User: The target is a bacterial HTH asnC-type domain-containing protein: MAPSKKPKVELDRFDLAILAILQKDNTTPQRQIGEAVNLSAPAVQRRIKRMEETGVIRANVALIDPVSVNQALTILVEVEVESEQIALLDAAKAAFTAAPEVQQCYYVTGDVDFMLVVIVPTMADYEAFTRRMFFGNANIKRFRTFVTMDPVKVGLSVPI

The starting design is a 64-residue minibinder: SKKEYALQLAEELLENYTENGMKLVKEPTIYEDESGNVYLSAMLEDKEGKKISPDVVISDPEEN

Structure prediction before any mutation:
């Protein structure tokens, strides 16, 4: 299901304080959060549940080190399409969203159309990915490959 | 070095393409854009005749 633009959710300072704690350590017990922000544990729980239901908290997932699971390569890919017709762009977005190798996909301003973060075990796996995703799509004009040397900081944290 | 590592991976990528049935339309070239980025540039053709350039950035403006 494609994301839609939702009405702005009103967050107070307690909500923001809870989010800051959870973003640093999502295993923090709710009682401990409550002590830090001056709320009861049930009040913390109700606020977290509401933020999950409204989409402020998008997901509760583990962050995995790619090298530890034999995903040795992180590759940044710039993608240029032939046509920016809405139907063709939506098809590309859906394909990149569904691809397990694509950790992140951004539709961007500038000289290219998409920027991808791709995680694969080897260059042979990257080649197979590009055959499937780029050579198999008539709307892809060009892609450029940037091989990462050192993933200096990898994370999805939001400044709060 | 950064260039040597990137070139090694780019050449490995091209070898994988050809081993899997893609054809090089012409010999790969090394190209520098006006910003000084250096690419290993290739043109590949699949069995259905589609041509795509899988360029790999092998150095940035601050390297030789």
């Amino acid at each position: 299901m494609a994301p839609s633009k939702k009405p702005k959710v009103e967050l107070d300072r307690f909500d923001l304080a809870i989010l800051a704690i959870l973003q640093k350590d999502n295993t923090t017990p709710q009682r401990q959060i409550g002590e830090a922000v001056n709320l009861s544990a049930p009040a913390v729980q109700r606020r977290i549940k509401r933020m999950e239901e409204t989409g402020v908290i998008r997901a509760n997932v583990a962050l995995i080190d790619p090298v530890s699971v034999n995903q040795a390569l992180t590759i940044l890919v710039e993608v240029e399409v032939e046509s920016e017709q809405i139907a063709l762009l939506d098809a590309a977005k859906a394909a990149f969203t569904a691809a397990p190798e694509v950790q992140q996909c951004y539709y961007v301003t500038g000289d290219v159309d998409f920027m991808l973060v791709v995680i694969v075990p080897t260059m042979a796996d990257y080649e197979a990915f590009t055959r499937r995703m780029f050579f198999g799509n008539a709307n892809i004009k060009r892609f450029r490959t940037f091989v990462t040397m050192d993933p200096v900081k990898v994370g999805l944290s939001v400044p709060i | 070095s950064k260039k040597e590592y990137a070139l090694q991976l780019a050449e490995e990528l091209l070898e994988n393409y050809t081993e899997n049935g893609m054809k090089l339309v012409k010999e790969p070239t090394i190209y520098e854009d006006e910003s000084g980025n250096v690419y290993l540039s290739a043109m590949l053709e699949d069995k259905e005749g589609k041509k795509i350039s899988p360029d790999v950035v092998i150095s940035d403006p601050e390297e030789n």

How does it sit?

Reply: Every structure and binding outcome here comes from computation, not experiment. The binder's first helix lies across the target's helical M123, Y126 and E127, and also touches V147 and M149. Its third strand pairs with the target's strand at F143 and T145, while binder M22, L44, K50 and I52 gather around target F135.

User: Binder L9, in the helix, touches target M123 and V147, and Y39, in the second strand, hydrogen-bonds to target R144. L9K/Y39V would impair recognition. True?

Reply: Not true; predicted recognition improves, and both mutations are kept. K9 retains leucine's contacts, probably through its hydrocarbon stem. V39 only grazes R144, which binder V57 now touches. Neither mutation can be credited alone.

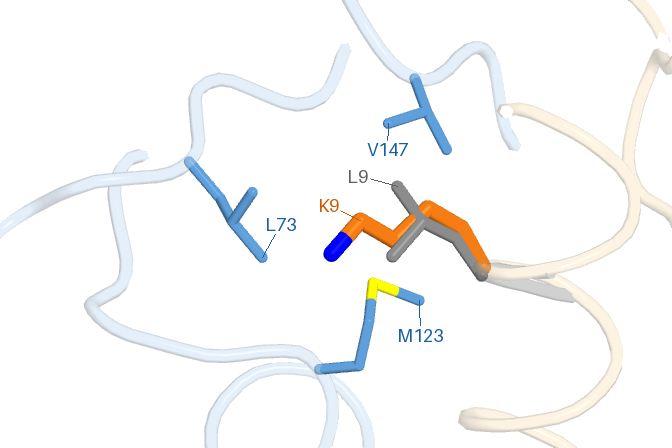
L9K near target L73, M123 and V147, with the old side chain gray, the new one orange and target residues blue. Each close-up shows one of several predicted models, with close polar atoms joined by dashes; a bond that most other predictions lack is treated as absent in the text.

User: Binder K9 touches target M123 and V147, helical L13 rests on M123, Y126 and E127, and loop residue M22 meets R131 and F135. V39 skims R144. Predict the consequence of K9E/L13V/M22E/V39I.

Reply: Probably far weaker engagement, with no reliable modelled pose. Shortening L13 and placing carboxylates beside greasy surfaces could both contribute.

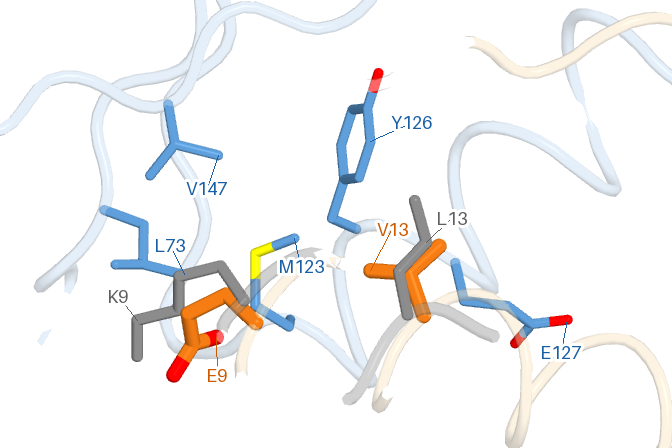
L13V and K9E near target L73, M123, Y126, E127 and V147.

User: Binder L13 keeps those contacts, and third-strand S53 touches target R142 and pairs with F143's backbone. What's the effect of L13Y/S53I?

Reply: Negative, and strongly so in the prediction, which finds no convincing placement. Two larger side chains may be too much for their present surroundings, which include bulky binder Y17 one helical turn from position 13.

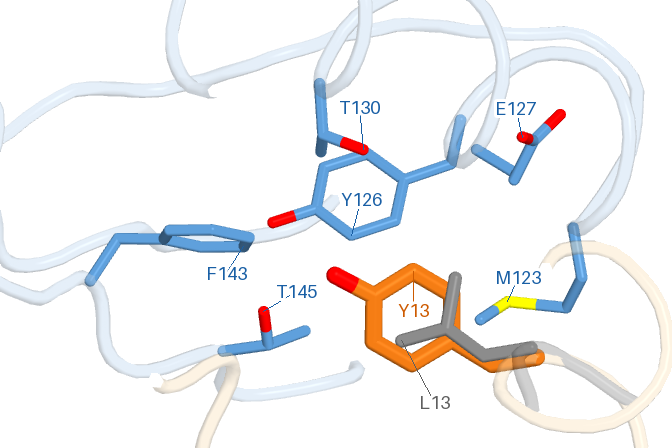
L13Y near target M123, Y126, E127, T130, F143 and T145.

User: In the binder helix, Y17 touches target E127 and F135 and hydrogen-bonds to T130, while N20 bonds to E127 and touches R131. K9 and S53 sit as before. True or false: K9L/Y17H/N20S/S53N binds less tightly than the best design so far.

Reply: True, it is predicted to bind much less tightly. H17 bonds to E127 instead of T130, S20 bonds to E127 and R131, and L9 and N53 keep their predecessors' contacts. Binder I52 loses target K141. These modest shifts don't explain so large a drop.

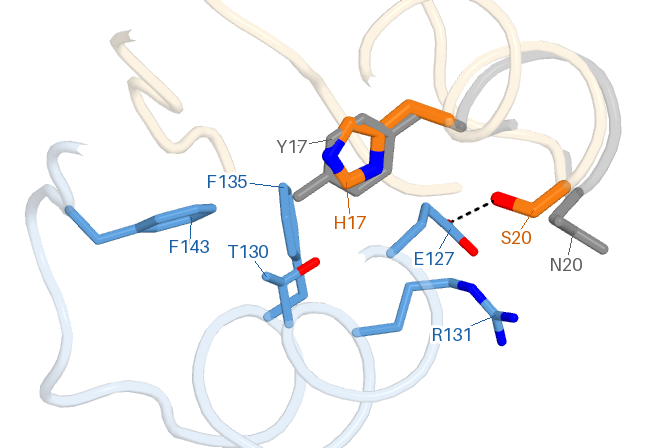
Y17H and N20S near target E127, T130, R131, F135 and F143.

User: Along the binder helix, K9 and E12 touch target M123, and N16 touches A124 and E127. Describe how K9Y/E12F/N16Y binds compared with the best design so far.

Reply: More weakly, by prediction. Y9 additionally reaches target L73 and Y16 reaches M123, but F12 hardly meets M123. Three new rings may fit this patch awkwardly despite their added reach.

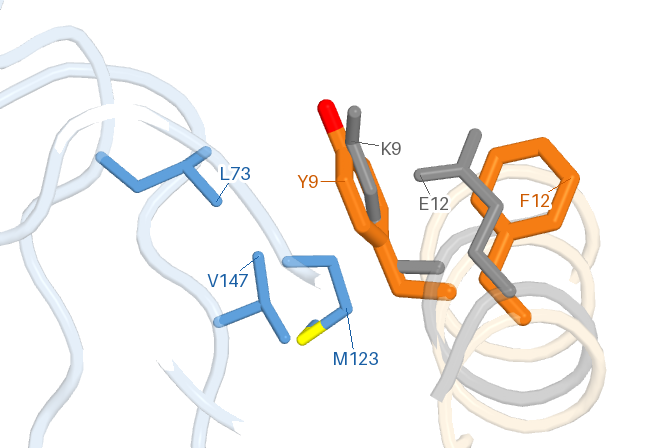
K9Y and E12F near target L73, M123 and V147.

User: Binder K9 and N16 remain beside the target helix, and M22 lies against target R131 and F135. How would you describe the impact of K9L/N16L/M22L?

Reply: Negligible, most likely, so it is not adopted. L9 and L22 reproduce the old contacts, and L16 adds M123. Leucine seems tolerated at these sites, with no net predicted benefit.

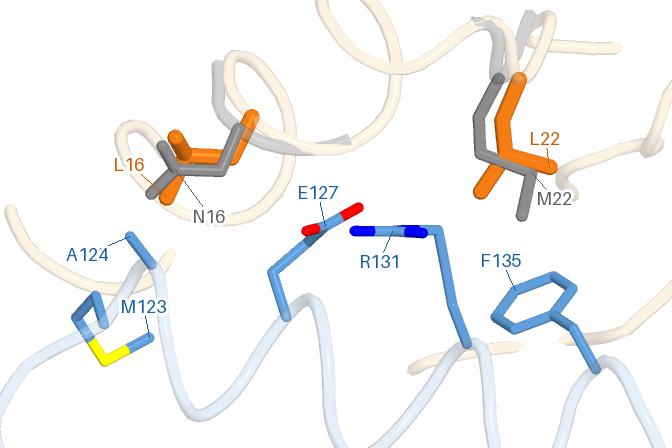
N16L and M22L near target M123, A124, E127, R131 and F135.

User: Binder Y17 hydrogen-bonds to target T130, first-strand Y31 bonds to R144, and third-strand V56 brushes T145. Y17I/Y31H/V56I would impair recognition. True?

Reply: True, predicted recognition is severely impaired, and the binder's position becomes uncertain. Removing two hydrogen-bonding hydroxyls together may be costly, though the cause is not isolated.

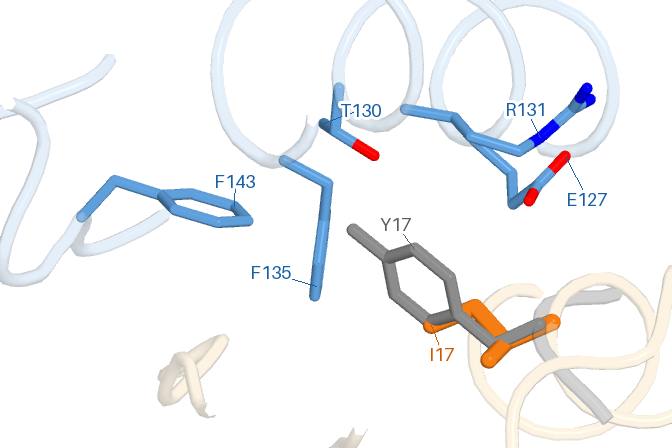
Y17I near target E127, T130, R131, F135 and F143.

User: Binder P54, in the third strand, rests on target F143. Predict the consequence of P54A.

Reply: Probably stronger engagement, and it is carried forward. A54 still touches F143, and binder S53 gains a backbone hydrogen bond with target K141, although I52 loses its contact there. Binder K50 also gains contact with target A138. Proline constrains the backbone, so alanine may let the strand pair more regularly.

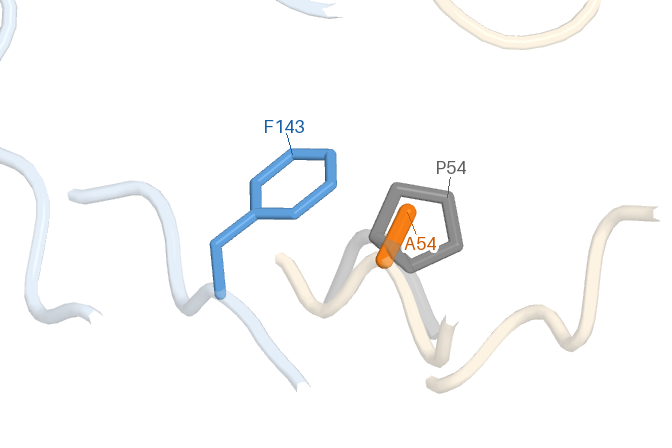
P54A beside target F143.

User: Next door, binder D55 touches target R142 and R144 and pairs with the backbone of F143 and T145. What's the effect of D55E?

Reply: Positive, as predicted, so E55 stays. It preserves the pairing and adds a salt bridge to R144, which binder V39 now contacts too. The extra methylene probably brings the carboxylate within reach of the arginine.

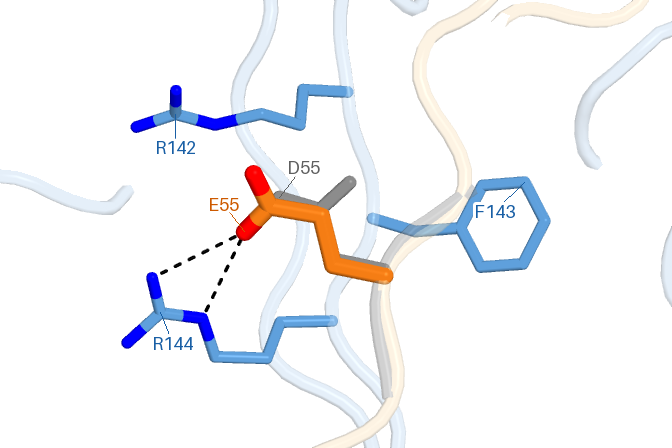
D55E near target R142, F143 and R144.

User: Binder N16 touches target A124 and E127, loop residue S35 has no lasting contact, and third-strand I52 meets F134, F135, I140 and F143. True or false: N16L/S35R/I52A binds less tightly than the best design so far.

Reply: False; it is predicted to bind more tightly, and all three are kept. L16 adds target M123, while R35 forms a salt bridge with E78 despite lying near positively charged R144. A52 retains only F135. The new bridge may outweigh the lost packing, or alanine may ease the fit; the trial cannot separate these.

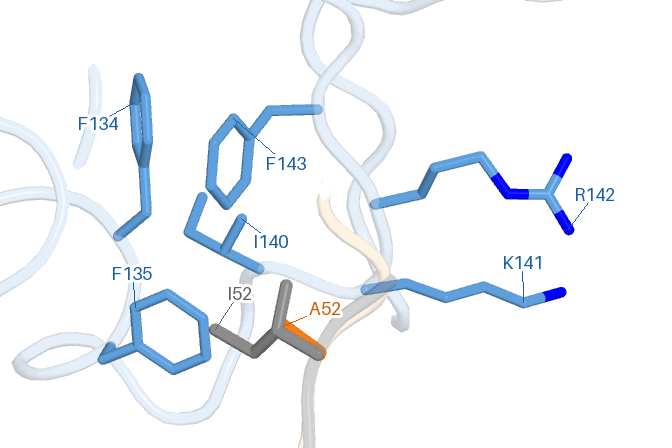
I52A near target F134, F135, I140, K141, R142 and F143.

User: Binder L13 and Y17 together cover target M123, Y126, E127, T130, R131 and F135, and A52 touches F135. Describe how L13S/Y17N/A52G binds by comparison.

Reply: Far more weakly in the prediction, with no trustworthy pose. Shrinking both helix residues probably leaves this surface uncovered, and glycine may loosen the strand.

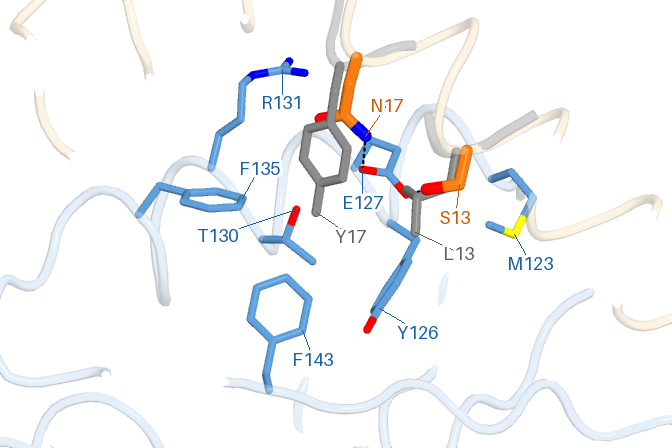
Y17N and L13S near target M123, Y126, E127, T130, R131, F135 and F143.

User: Binder Y5, early in the helix, touches target V147 and M149, and K9 touches M123 and V147. R35 bridges to E78, and E55 now bridges to both R142 and R144. How would you describe the impact of Y5R/K9R/R35M/E55R?

Reply: Strongly negative, most likely; no dependable complex emerges. R55 would face two target arginines, making repulsion a plausible cause, though losing the E78 bridge and Y5's ring could also matter.

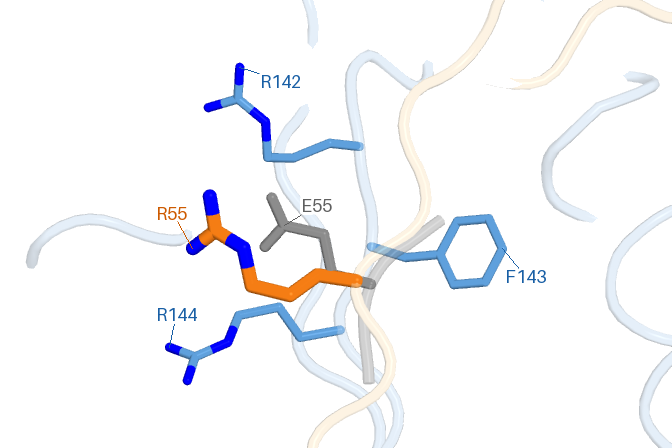
E55R near target R142, F143 and R144.

User: Binder A54 sits against target F143. A54H would impair recognition. True?

Reply: True, predicted recognition falls sharply. H54 still touches F143, but binder E55 loses a backbone hydrogen bond to target T145. Histidine's bulk probably disturbs the strand pairing, so this site seems to suit a small residue that also avoids proline's constraint.

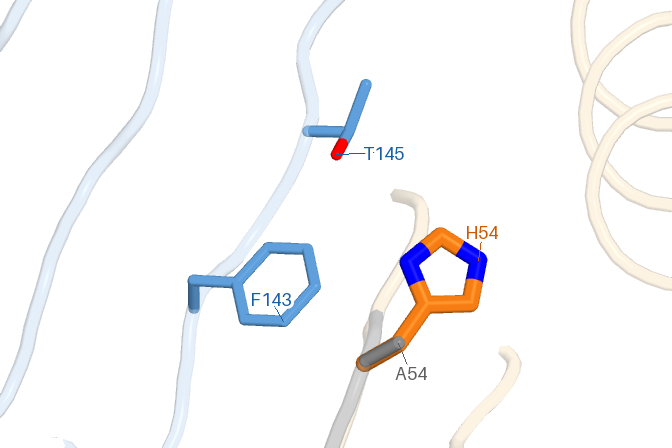
A54H near target F143 and T145.

User: Binder L13 and Y17 still lie on the target helix, nearby E15 makes no steady contact, and S53 pairs with target K141 and F143. Predict the consequence of L13Y/E15S/Y17S/S53I.

Reply: Probably stronger engagement, and all four are retained. Y13 keeps leucine's contacts, reaches target F143 and hydrogen-bonds to T130, as Y17 did. S17 touches only E127, S15 stays clear, and I53 keeps serine's contacts. L13Y/S53I fared badly earlier, so context matters. Shrinking position 17 may make room for Y13, although E15S or the mutations kept in between, such as I52A, could also be responsible.

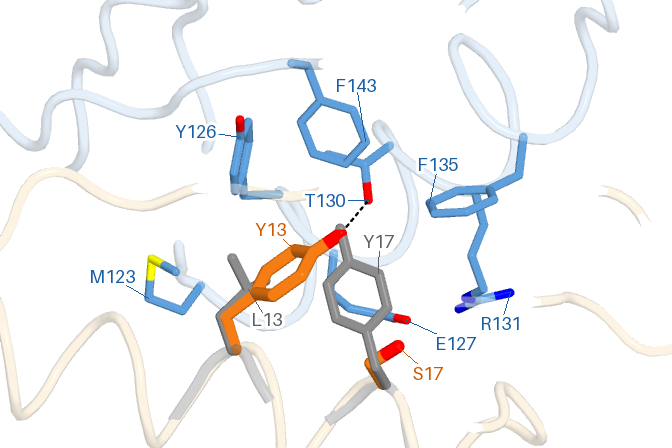
L13Y and Y17S near target M123, Y126, E127, T130, R131, F135 and F143.

User: Binder K2, at the helix's start, touches target M149, L16 touches M123, A124 and E127, and R35 bridges to E78. What's the effect of K2L/L16K/R35H?

Reply: Neutral, by prediction, so the best design so far stands. L2 keeps M149, K16 loses M123, and H35 has no steady contact. The E78 bridge thus seems dispensable, perhaps because repulsion from R144 disappears with it.

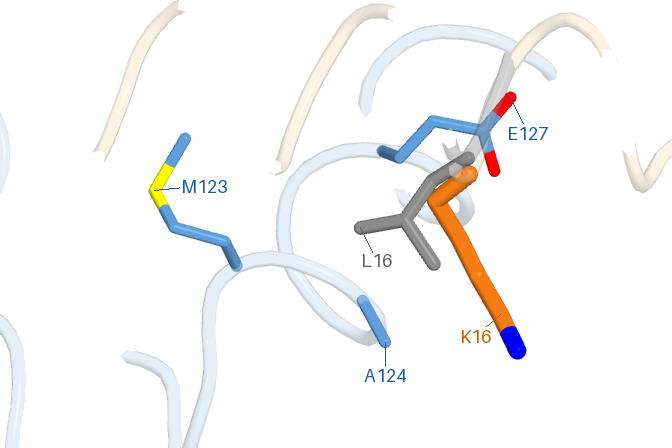
L16K near target M123, A124 and E127.

User: Binder L44 and K50, in the second and third strands, both touch target F135. True or false: L44E/K50E binds less tightly than the best design so far.

Reply: True, it is predicted to bind far less tightly. Neither glutamate holds a target contact. Binder Y13 also loses F143, V39 loses R144, and I53 loses its backbone bond to K141. Carboxylates probably make poor neighbors for F135's ring, and the disturbance appears to spread.

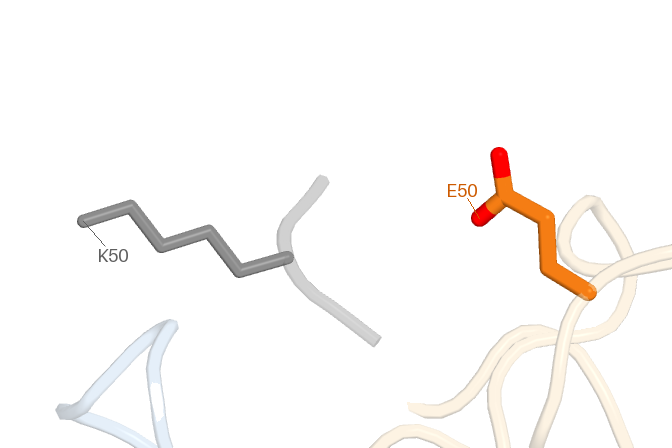
K50E, with the old binder laid onto the new pose and no target residue close enough to draw.

User: Which design comes out best, and what does this target want?

Reply: The best carries L9K/L13Y/E15S/N16L/Y17S/S35R/Y39V/I52A/S53I/P54A/D55E and is predicted to bind far better than the start, with a confidently modelled interface.

Its sequence is: SKKEYALQKAEEYLSLSTENGMKLVKEPTIYEDERGNVVLSAMLEDKEGKKAIAEVVISDPEEN

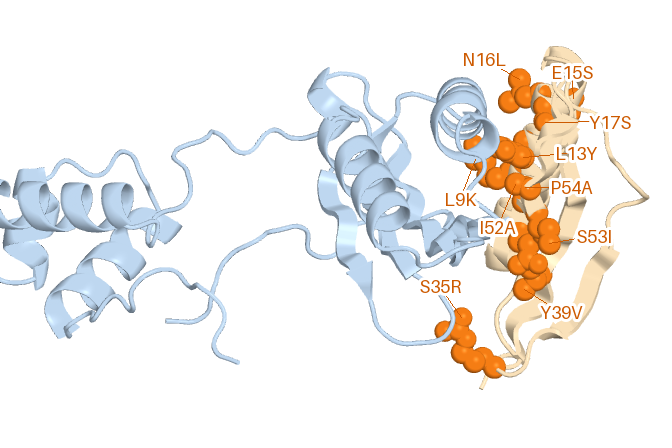
The whole final complex, with the target pale blue, the binder pale orange and side chains that differ from the start as orange spheres.

The predictions favor a binder strand, positions 53 to 57, paired with target K141, F143 and T145. Single mutations give the clearest evidence: small alanine at 54, against F143, and glutamate at 55, facing R142 and R144.

On the binder helix, they favor one tyrosine reaching target T130, best as Y13 alongside a small residue at 17. Position 9 accepts lysine or leucine against M123 and V147, and 16 appears flexible. Around target F135, they favor hydrocarbon contact from binder 22, 44 and 50, with alanine sufficient at 52.

They disfavor proline or histidine at 54. Grouped mutations also suggest avoiding positive charge at 55, acids around F135, several new rings around M123, and small residues at both 13 and 17.